The target is an RNase H type-1 domain-containing protein from Linum, and the partner is an 81-residue minibinder. Every structure and every binding outcome described here is computed, not measured in a laboratory.

Target sequence: MISWQRPPTDWFCLNTDGSVAGAQGSTAGGVIRDEAGRFVRAFSANLGAGSITYAELAGIAFGLRLAWDEGCRKVKVQTDSATAAQLIHDATPGHIHFVQVATIRELLAREWEVQIDHVFREGNVVADYLASVGYSLPVGVHVFENPSPLLSRWLYFDLLGVQTPRSVII
Starting binder sequence: SLEELEDIVMDIAEEIFELFKARPGNEGAKEIARRLYEAVRKFLRALAKARGAGDDPEPEKFYEEFRRELRKLLEEIRRVR

This is the structural model for those sequences.
Amino acid sequence: MISWQRPPTDWFCLNTDGSVAGAQGSTAGGVIRDEAGRFVRAFSANLGAGSITYAELAGIAFGLRLAWDEGCRKVKVQTDSATAAQLIHDATPGHIHFVQVATIRELLAREWEVQIDHVFREGNVVADYLASVGYSLPVGVHVFENPSPLLSRWLYFDLLGVQTPRSVII
Amino acid sequence: SLEELEDIVMDIAEEIFELFKARPGNEGAKEIARRLYEAVRKFLRALAKARGAGDDPEPEKFYEEFRRELRKLLEEIRRVR
């Protein structure tokens, strides 16, 4: 069973997700919560055309920038993109996403503690929802200072550990 | 209408919330919450793909599929009380 993973004591959690819908659009979404799972900030972004890896990296970059601006200095980033996490850790020059990765690594070099973990999509539901909302928004990043009623319910369900069954791995 | 569908989504979410308040370990309510999420996700992504096609979409089909799933969830909520 997979559910949202609470951050360590005194840490904030940043969940991010990227999405593509056919050839026409890409989006990102993210939410920052404190150690008790309380809402801090969220965003949805309509990124226009882009690949899934572009969208995932964009979500991480903006999420980190937002967390820094909110004064978060111990941040656990949870992404369901193993590829994005690997690109950030490997820092290979000449990769097609090298500029996005360089931007992220500059953010990571600031005076804070950041851990980037890969999680399964089933434990990243709120970020997935926020990415899906991005398709309905004008191109650009949209920051939410307060959760909508529906978002508040998704956040509450995460706190209760609403579990999603996984396919059996043999 | 879209407003009607949004109201139904919130009604289901509120019912699930009340079930969790009454019994936090309610496994039936957890399953309904997961299915509501998937229905909303599927609907939002279907609309995005239709817009991206560049044609004037036929949204009535996506709305009816979503409405049908929401009605099923409302009926199933009665069974987990």
């Amino acid at each position: 069973m997979i559910s949202w993973q609470r951050p360590p004591t005194d840490w904030f959690c940043l969940n991010t997700d990227g999405s593509v819908a056919g050839a026409q659009g890409s989006t990102a979404g993210g939410v920052i919560r404190d150690e008790a799972g309380r809402f801090v900030r969220a965003f949805s972004a309509n990124l226009g055309a882009g690949s899934i890896t572009y969208a995932e990296l964009a979500g991480i970059a903006f999420g980190l920038r937002l967390a820094w601006d909110e004064g978060c200095r111990k941040v656990k980033v949870q992404t369901d993109s193993a590829t994005a996490a690997q690109l950030i850790h490997d820092a290979t020059p000449g990769h097609i996403h090298f500029v996005q990765v360089a931007t992220i690594r500059e953010l990571l070099a600031r005076e804070w503690e950041v851990q980037i973990d890969h999680v399964f999509r089933e434990g990243n539901v709120v970020a997935d929802y926020l990415a899906s909302v991005g398709y309905s928004l004008p191109v650009g990043v949209h920051v939410f200072e307060n959760p909508s009623p529906l978002l508040s319910r998704w956040l509450y369900f995460d706190l209760l550990g609403v579990q999603t069954p996984r396919s059996v791995i043999i | 209408s879209l407003e009607e569908l949004e109201d139904i989504v919130m009604d289901i979410a509120e019912e699930i919330f009340e079930l969790f308040k009454a019994r936090p370990g309610n496994e039936g309510a957890k399953e309904i919450a997961r299915r509501l999420y998937e229905a909303v996700r599927k609907f939002l992504r279907a609309l995005a793909k239709a817009r991206g096609a560049g044609d004037d979409p036929e949204p009535e089909k996506f709305y009816e599929e979503f409405r049908r799933e929401l009605r099923k969830l409302l009926e199933e909520i009665r069974r987990v009380r």

The site on the target is mostly helical. One stretch offers V125, D128, Y129, S132, Y135 and S136; another offers P149, L150, R153, W154, Y156, F157 and L160. Strand residues S19 to G22 and loop residues Q24, R121, V162 and T164 complete it. So the surface is greasy and aromatic, with charges at D128, R121 and R153.

The binder meets it with two helices. On helix 1, V9, M10, A13, I16, F17 and F20 make nonpolar contacts, and E14 forms a salt bridge with target R153. On helix 2, Y37 touches V125, D128, Y129 and W154 and hydrogen-bonds to D128, while R41 pairs with D128. K30, A33, L36, V40, L44, A48 and K49 fill in along the same helix. This starting design is the first incumbent, and each variant is compared with the incumbent of its moment.

Is the variant with A to K at position 33 and V to L at position 40 worse at binding than the incumbent? Prediction: yes, worse. A33 sits against target F157; K33 lies by I2 instead, and the whole pose shifts. L40 trades Y129 for W154 and F157. A likely reason is that a long, charged lysine suits a greasy spot poorly, though the edits aren't separated. The incumbent stays.

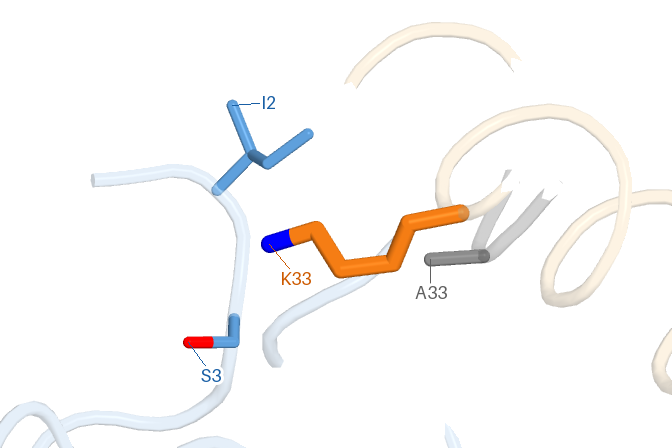
A to K at position 33, with the old binder laid onto the new pose and target residues I2 and S3 drawn; the old side chain is gray, the new one orange and the target's residues blue. Here and below, any dashes link polar atoms that lie close in one sampled model; the text follows the consensus of the predictions, so the two can differ.

Claim: the variant with E to V at position 14, K to I at position 30 and R to Q at position 34 binds the target about as well as the incumbent. True or false? Prediction: false; it binds far worse. E14 pairs with R153, K30 lies along V162, and R34 rests on T164 and P165. With all three changed, the model no longer settles on a trustworthy pose, so there are no new contacts to read. Losing a negative charge opposite R153 probably hurts, but the blame can't be divided. The incumbent stays.

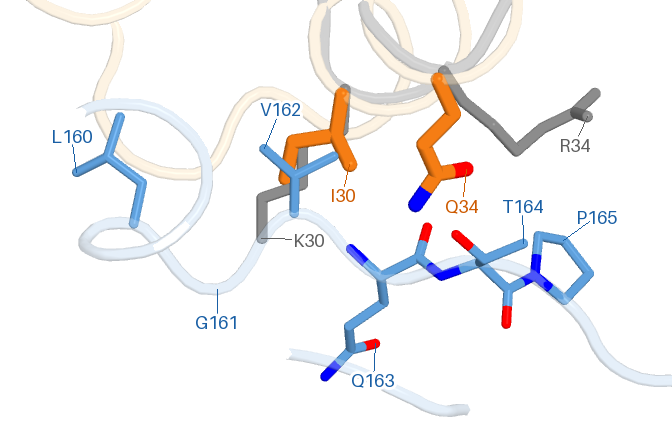
K to I at position 30 and R to Q at position 34, with the variant laid onto the earlier design's pose and target residues L160 to P165 drawn.

Tell me plainly whether K to R at position 30 plus K to Q at position 49 helps or harms the binder's binding. Prediction: neither, really. R30 swaps contact with V162 for hydrogen bonds to the target backbone at L160 and G161, and Q49 still touches A21. Arginine keeps lysine's positive charge and length, which may be why little changes. The edits are not carried forward.

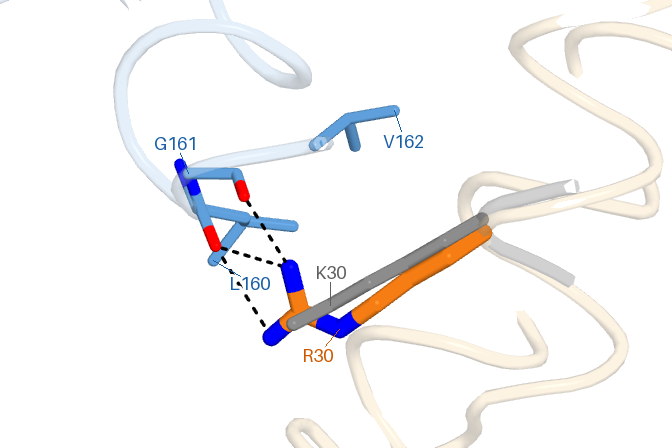
K to R at position 30, with target residues L160, G161 and V162 drawn.

Does the variant with K to V at position 30 and R to T at position 41 enhance binding to the target? Prediction: no, it reduces binding, and by a lot. V30 holds no lasting contact. T41 reaches S132, but the salt bridge from R41 to D128 is gone. Threonine carries no charge to answer D128, a plausible cause, although V30 may share it. The incumbent stays.

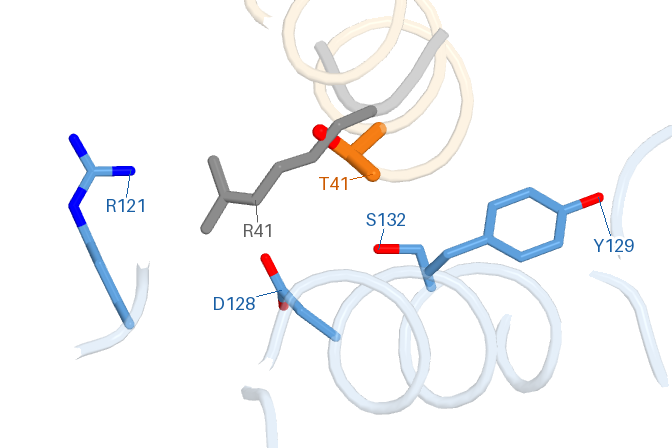
R to T at position 41, with target residues R121, D128, Y129 and S132 drawn.

Should I prioritize A to Q at position 48 with R to S at position 51 when choosing which binders to make? Prediction: no, deprioritize it; binding falls. Q48 still meets Y135, as A48 does. S51 gives up R51's marginal contact with Y135 and S136, and neighboring K49 loses A21. Perhaps the bulkier glutamine disturbs a close fit, but the pair leaves that open. The incumbent stays.

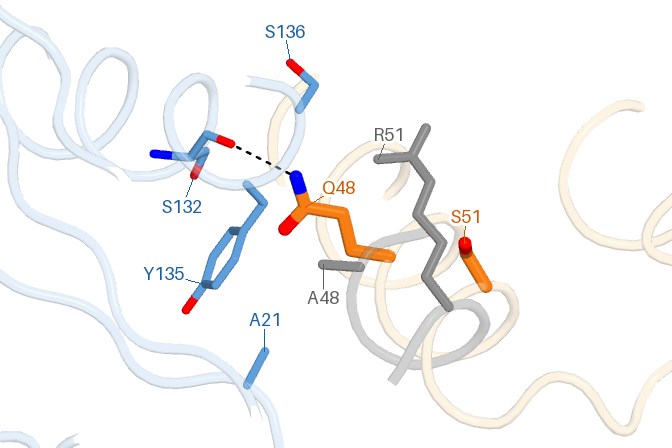
A to Q at position 48 and R to S at position 51, with target residues A21, S132, Y135 and S136 drawn.

Does combining E to D at position 14, F to I at position 17 and K to L at position 49 improve complementarity at the interface? Prediction: yes, binding improves. D14 keeps the salt bridge with R153. I17 gives up R153, holds Y156 and gains F157, while L49 still covers A21. M10 picks up R153, and F20 loses F157. The retained negative charge and greasy replacements fit this surface, a reasonable inference, but no single edit earns the credit. All three are carried forward in the new incumbent.

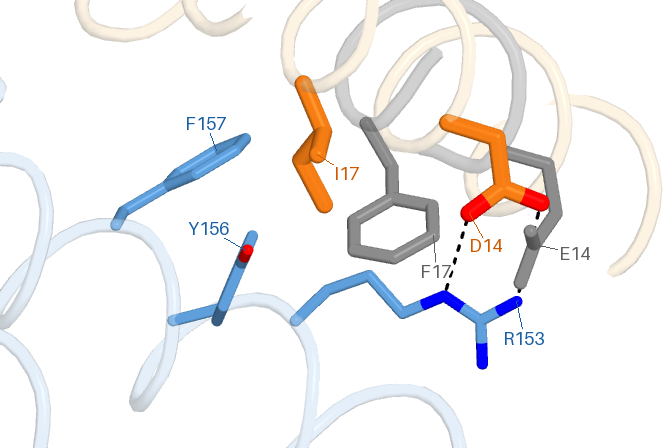
F to I at position 17 and E to D at position 14, with target residues R153, Y156 and F157 drawn.

Is the variant with I to L at positions 16 and 17 and E to M at position 27 worse at binding than the incumbent? Prediction: yes, worse. L16 keeps F157, and L17 keeps Y156 and F157 while adding R153. M27 drops a faint contact with M1. A33 loses F157, and position 40 moves from W154 to Y129. The contacts don't clearly explain the drop; the different branching of leucine may fit less neatly. The incumbent stays.

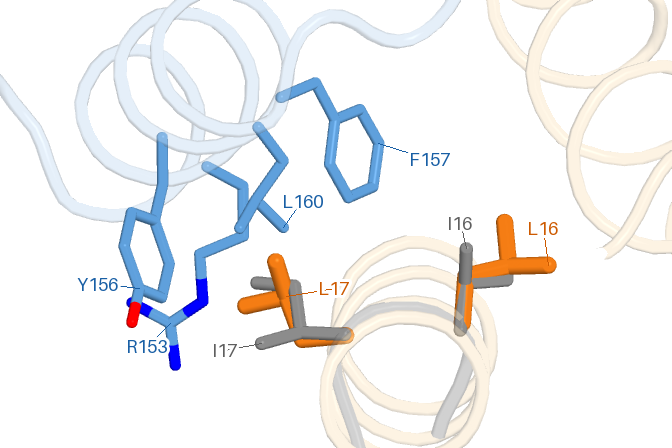
I to L at positions 17 and 16, with target residues R153, Y156, F157 and L160 drawn.

Claim: the variant with E to D at position 27, L to Y at position 36 and Y to W at position 37 binds about as well as the incumbent. True or false? Prediction: false; it binds far worse. Y36 keeps W154 and adds F157. W37 keeps V125 and W154 but loses D128, hydrogen bond included, and Y129. D27 loses its slight touch on M1. Tryptophan is aromatic but lacks tyrosine's hydroxyl, which may matter here, though the edits came together. The incumbent stays.

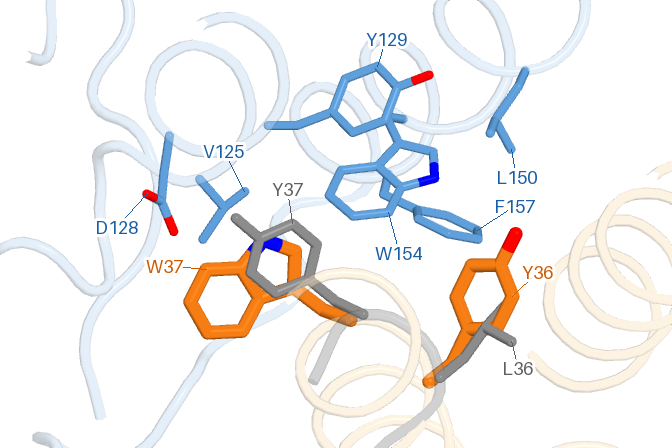
Y to W at position 37 and L to Y at position 36, with target residues V125, D128, Y129, L150, W154 and F157 drawn.

Tell me plainly whether M to V at position 10 plus V to T at position 40 helps or harms binding. Prediction: it helps. V10 keeps all of M10's partners, P149, L150 and R153, and T40 stays on W154 as V40 did. V9 gains W154. Both new side chains are compact, which may suit the spots they fill; which edit matters more is unknown. Both are carried forward in the new incumbent.

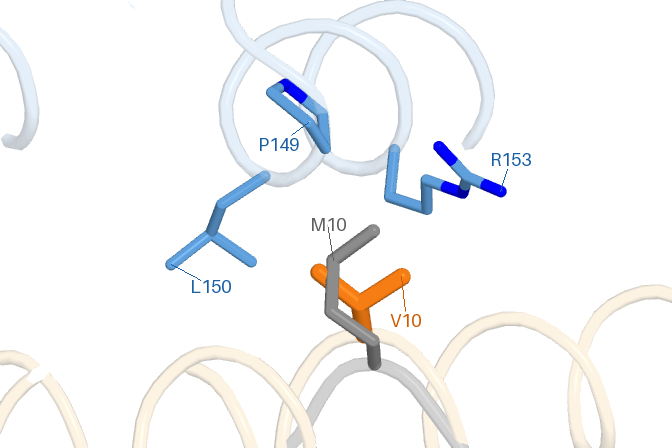
M to V at position 10, with target residues P149, L150 and R153 drawn.

Does the variant with Y to H at position 37 and G to H at position 52 enhance binding to the target? Prediction: no, it reduces binding. H37 keeps V125, W154 and the hydrogen bond to D128, but loses Y129, including a hydrogen bond to its backbone. H52 gains firmer contact with Q24 and G25. V9 and T40 both leave W154. Histidine's smaller ring probably fills less of the space tyrosine occupies. The incumbent stays.

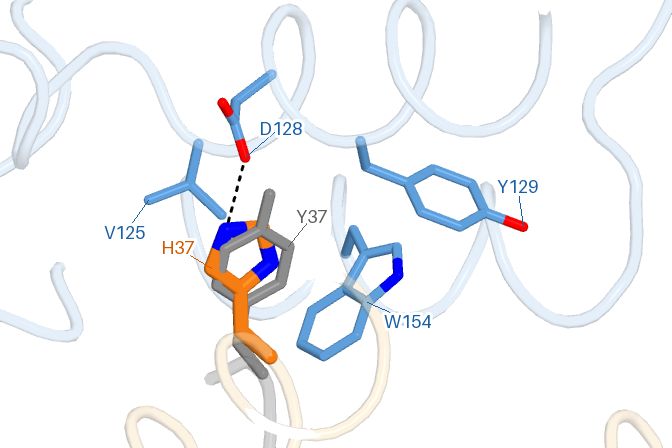
Y to H at position 37, with target residues V125, D128, Y129 and W154 drawn.

Should I prioritize K to E at position 21, A to Y at position 33 and G to H at position 52 when choosing which binders to make? Prediction: no particular reason; binding is unchanged. E21 hydrogen-bonds to Y156, Y33 adds W154 and T164 to F157 and V162, and H52 touches Q24. Against that, V9 loses W154 and Y37 loses its hydrogen bond to the Y129 backbone. Gains and losses may simply cancel. The edits are not carried forward.

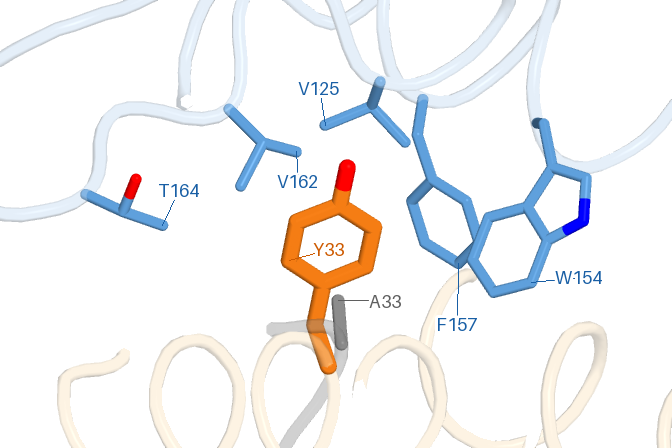
A to Y at position 33, with target residues V125, W154, F157, V162 and T164 drawn.

Does combining Y to G at position 37, L to S at position 44 and R to W at position 45 improve complementarity at the interface? Prediction: no, binding worsens greatly. G37 retains only a trace of contact with W154. S44 loses Y129 and S132, and W45 replaces R45's hydrogen bond to the V20 backbone with glancing contact at S19 and D128. Glycine has no side chain to fill tyrosine's place, a likely contributor among three. The incumbent stays.

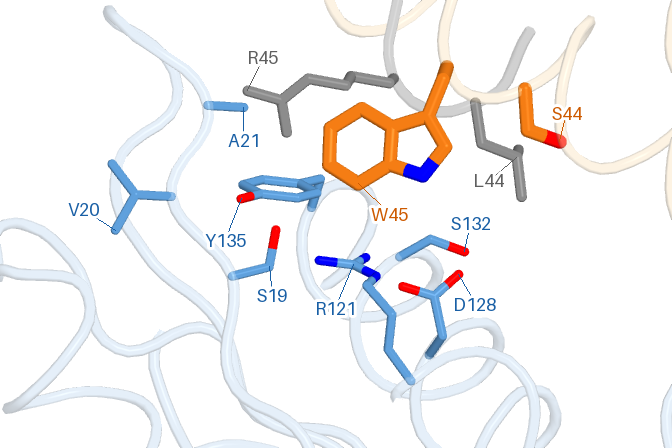
R to W at position 45 and L to S at position 44, with target residues S19, V20, A21, R121, D128, S132 and Y135 drawn.

Is the variant with K to E at position 21 and G to H at position 52 worse at binding than the incumbent? Prediction: no, they're comparable. E21 again hydrogen-bonds to Y156, and H52 reaches G25 and Y135, with a hydrogen bond to the Y135 backbone. These added polar contacts seem to bring no net gain, perhaps because they lie at the margin of the interface. The edits are not carried forward.

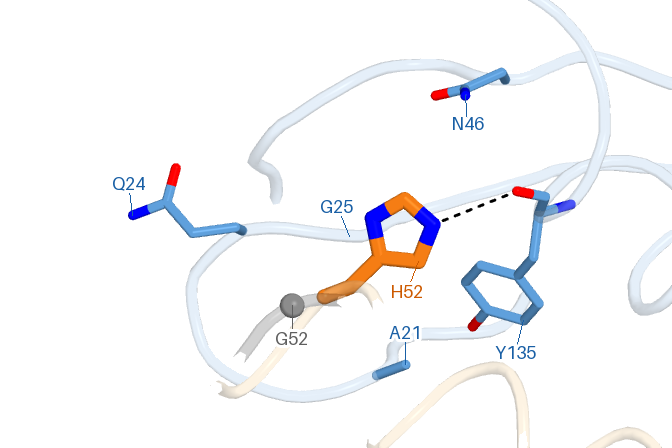
G to H at position 52, with target residues A21, Q24, G25, N46 and Y135 drawn.

Claim: the variant with A to Y at position 33 and G to H at position 52 and the incumbent bind about equally. True or false? Prediction: true, about equally. Y33 again spans W154, F157, V162 and T164, and H52 meets Q24 and G25. V9 and T40 lose W154, and Y37 loses the Y129 backbone. The new aromatic ring perhaps only makes up for contacts given up nearby. The edits are not carried forward.

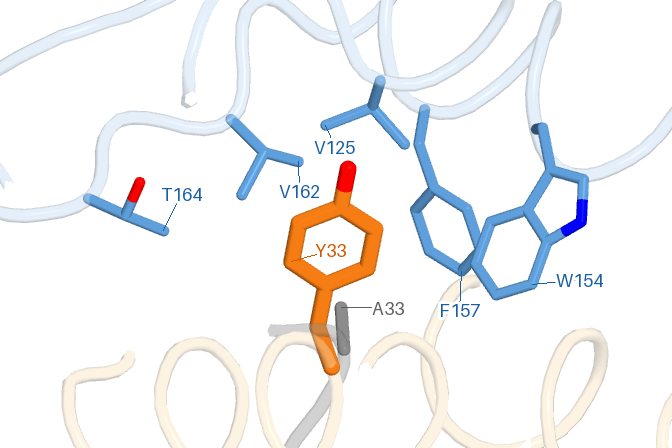
A to Y at position 33, with target residues V125, W154, F157, V162 and T164 drawn.

Tell me plainly whether A to P at position 33, L to M at position 44 and R to K at position 45 helps or harms binding. Prediction: it harms. P33 keeps F157 but loses V162. M44 keeps Y129 and S132 and adds V133; K45 keeps the V20 backbone and adds A21. With so much contact preserved, proline's poor fit within a helix is a fair suspect, though not an isolated one. The incumbent stays.

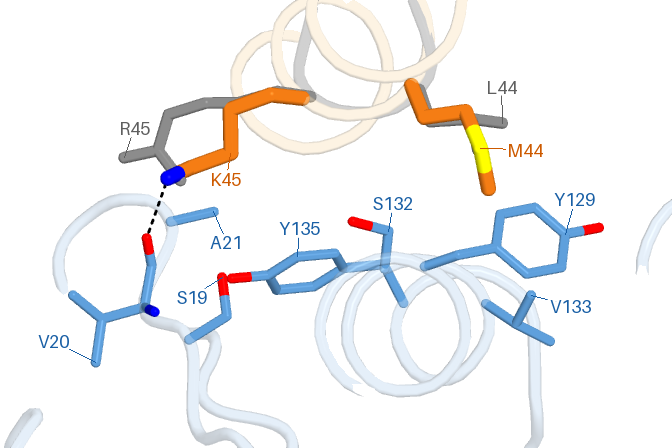
R to K at position 45 and L to M at position 44, with target residues S19, V20, A21, Y129, S132, V133 and Y135 drawn.

The overall best is therefore the incumbent carrying D14, I17, L49, V10 and T40, predicted to bind far better than the starting design.

Final binder sequence: SLEELEDIVVDIADEIIELFKARPGNEGAKEIARRLYEATRKFLRALALARGAGDDPEPEKFYEEFRRELRKLLEEIRRVR

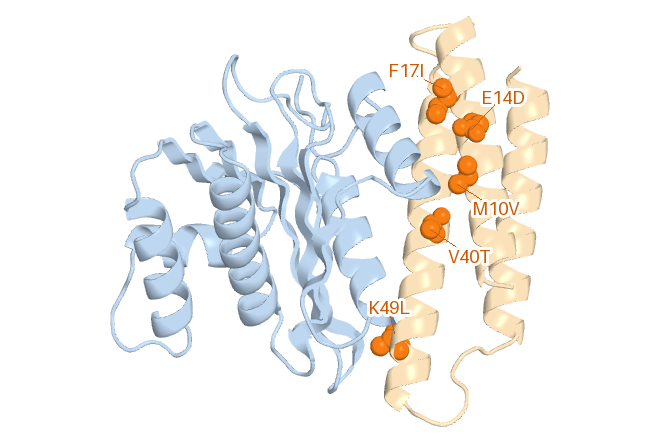
The whole final complex, with the target pale blue, the binder pale orange and the side chains that differ from the start shown as orange spheres.

What does this target want from a binder? The predictions favor a tyrosine at position 37, facing V125, D128, Y129 and W154: tryptophan, histidine and glycine all appear only in losing variants. The histidine case is the most telling, since its companion, H52, also appears in three variants that come out level. They favor an acid at position 14 opposite R153, and arginine at position 41 opposite D128, though each was lost only alongside other edits.

Along helix 1, compact V10, I16 and I17 suit the greasy surface around L150, Y156 and F157. On helix 2, keep L44 against Y129 and S132, and T40 by W154. Position 30 seems to want a positive chain, since lysine and arginine come out level while isoleucine and valine sit in heavy losses. Position 33 accepts alanine or tyrosine; lysine and proline are doubtful. Positions 21 and 52 look permissive. Avoid, above all, stripping charge opposite R153 or D128, or trading away Y37.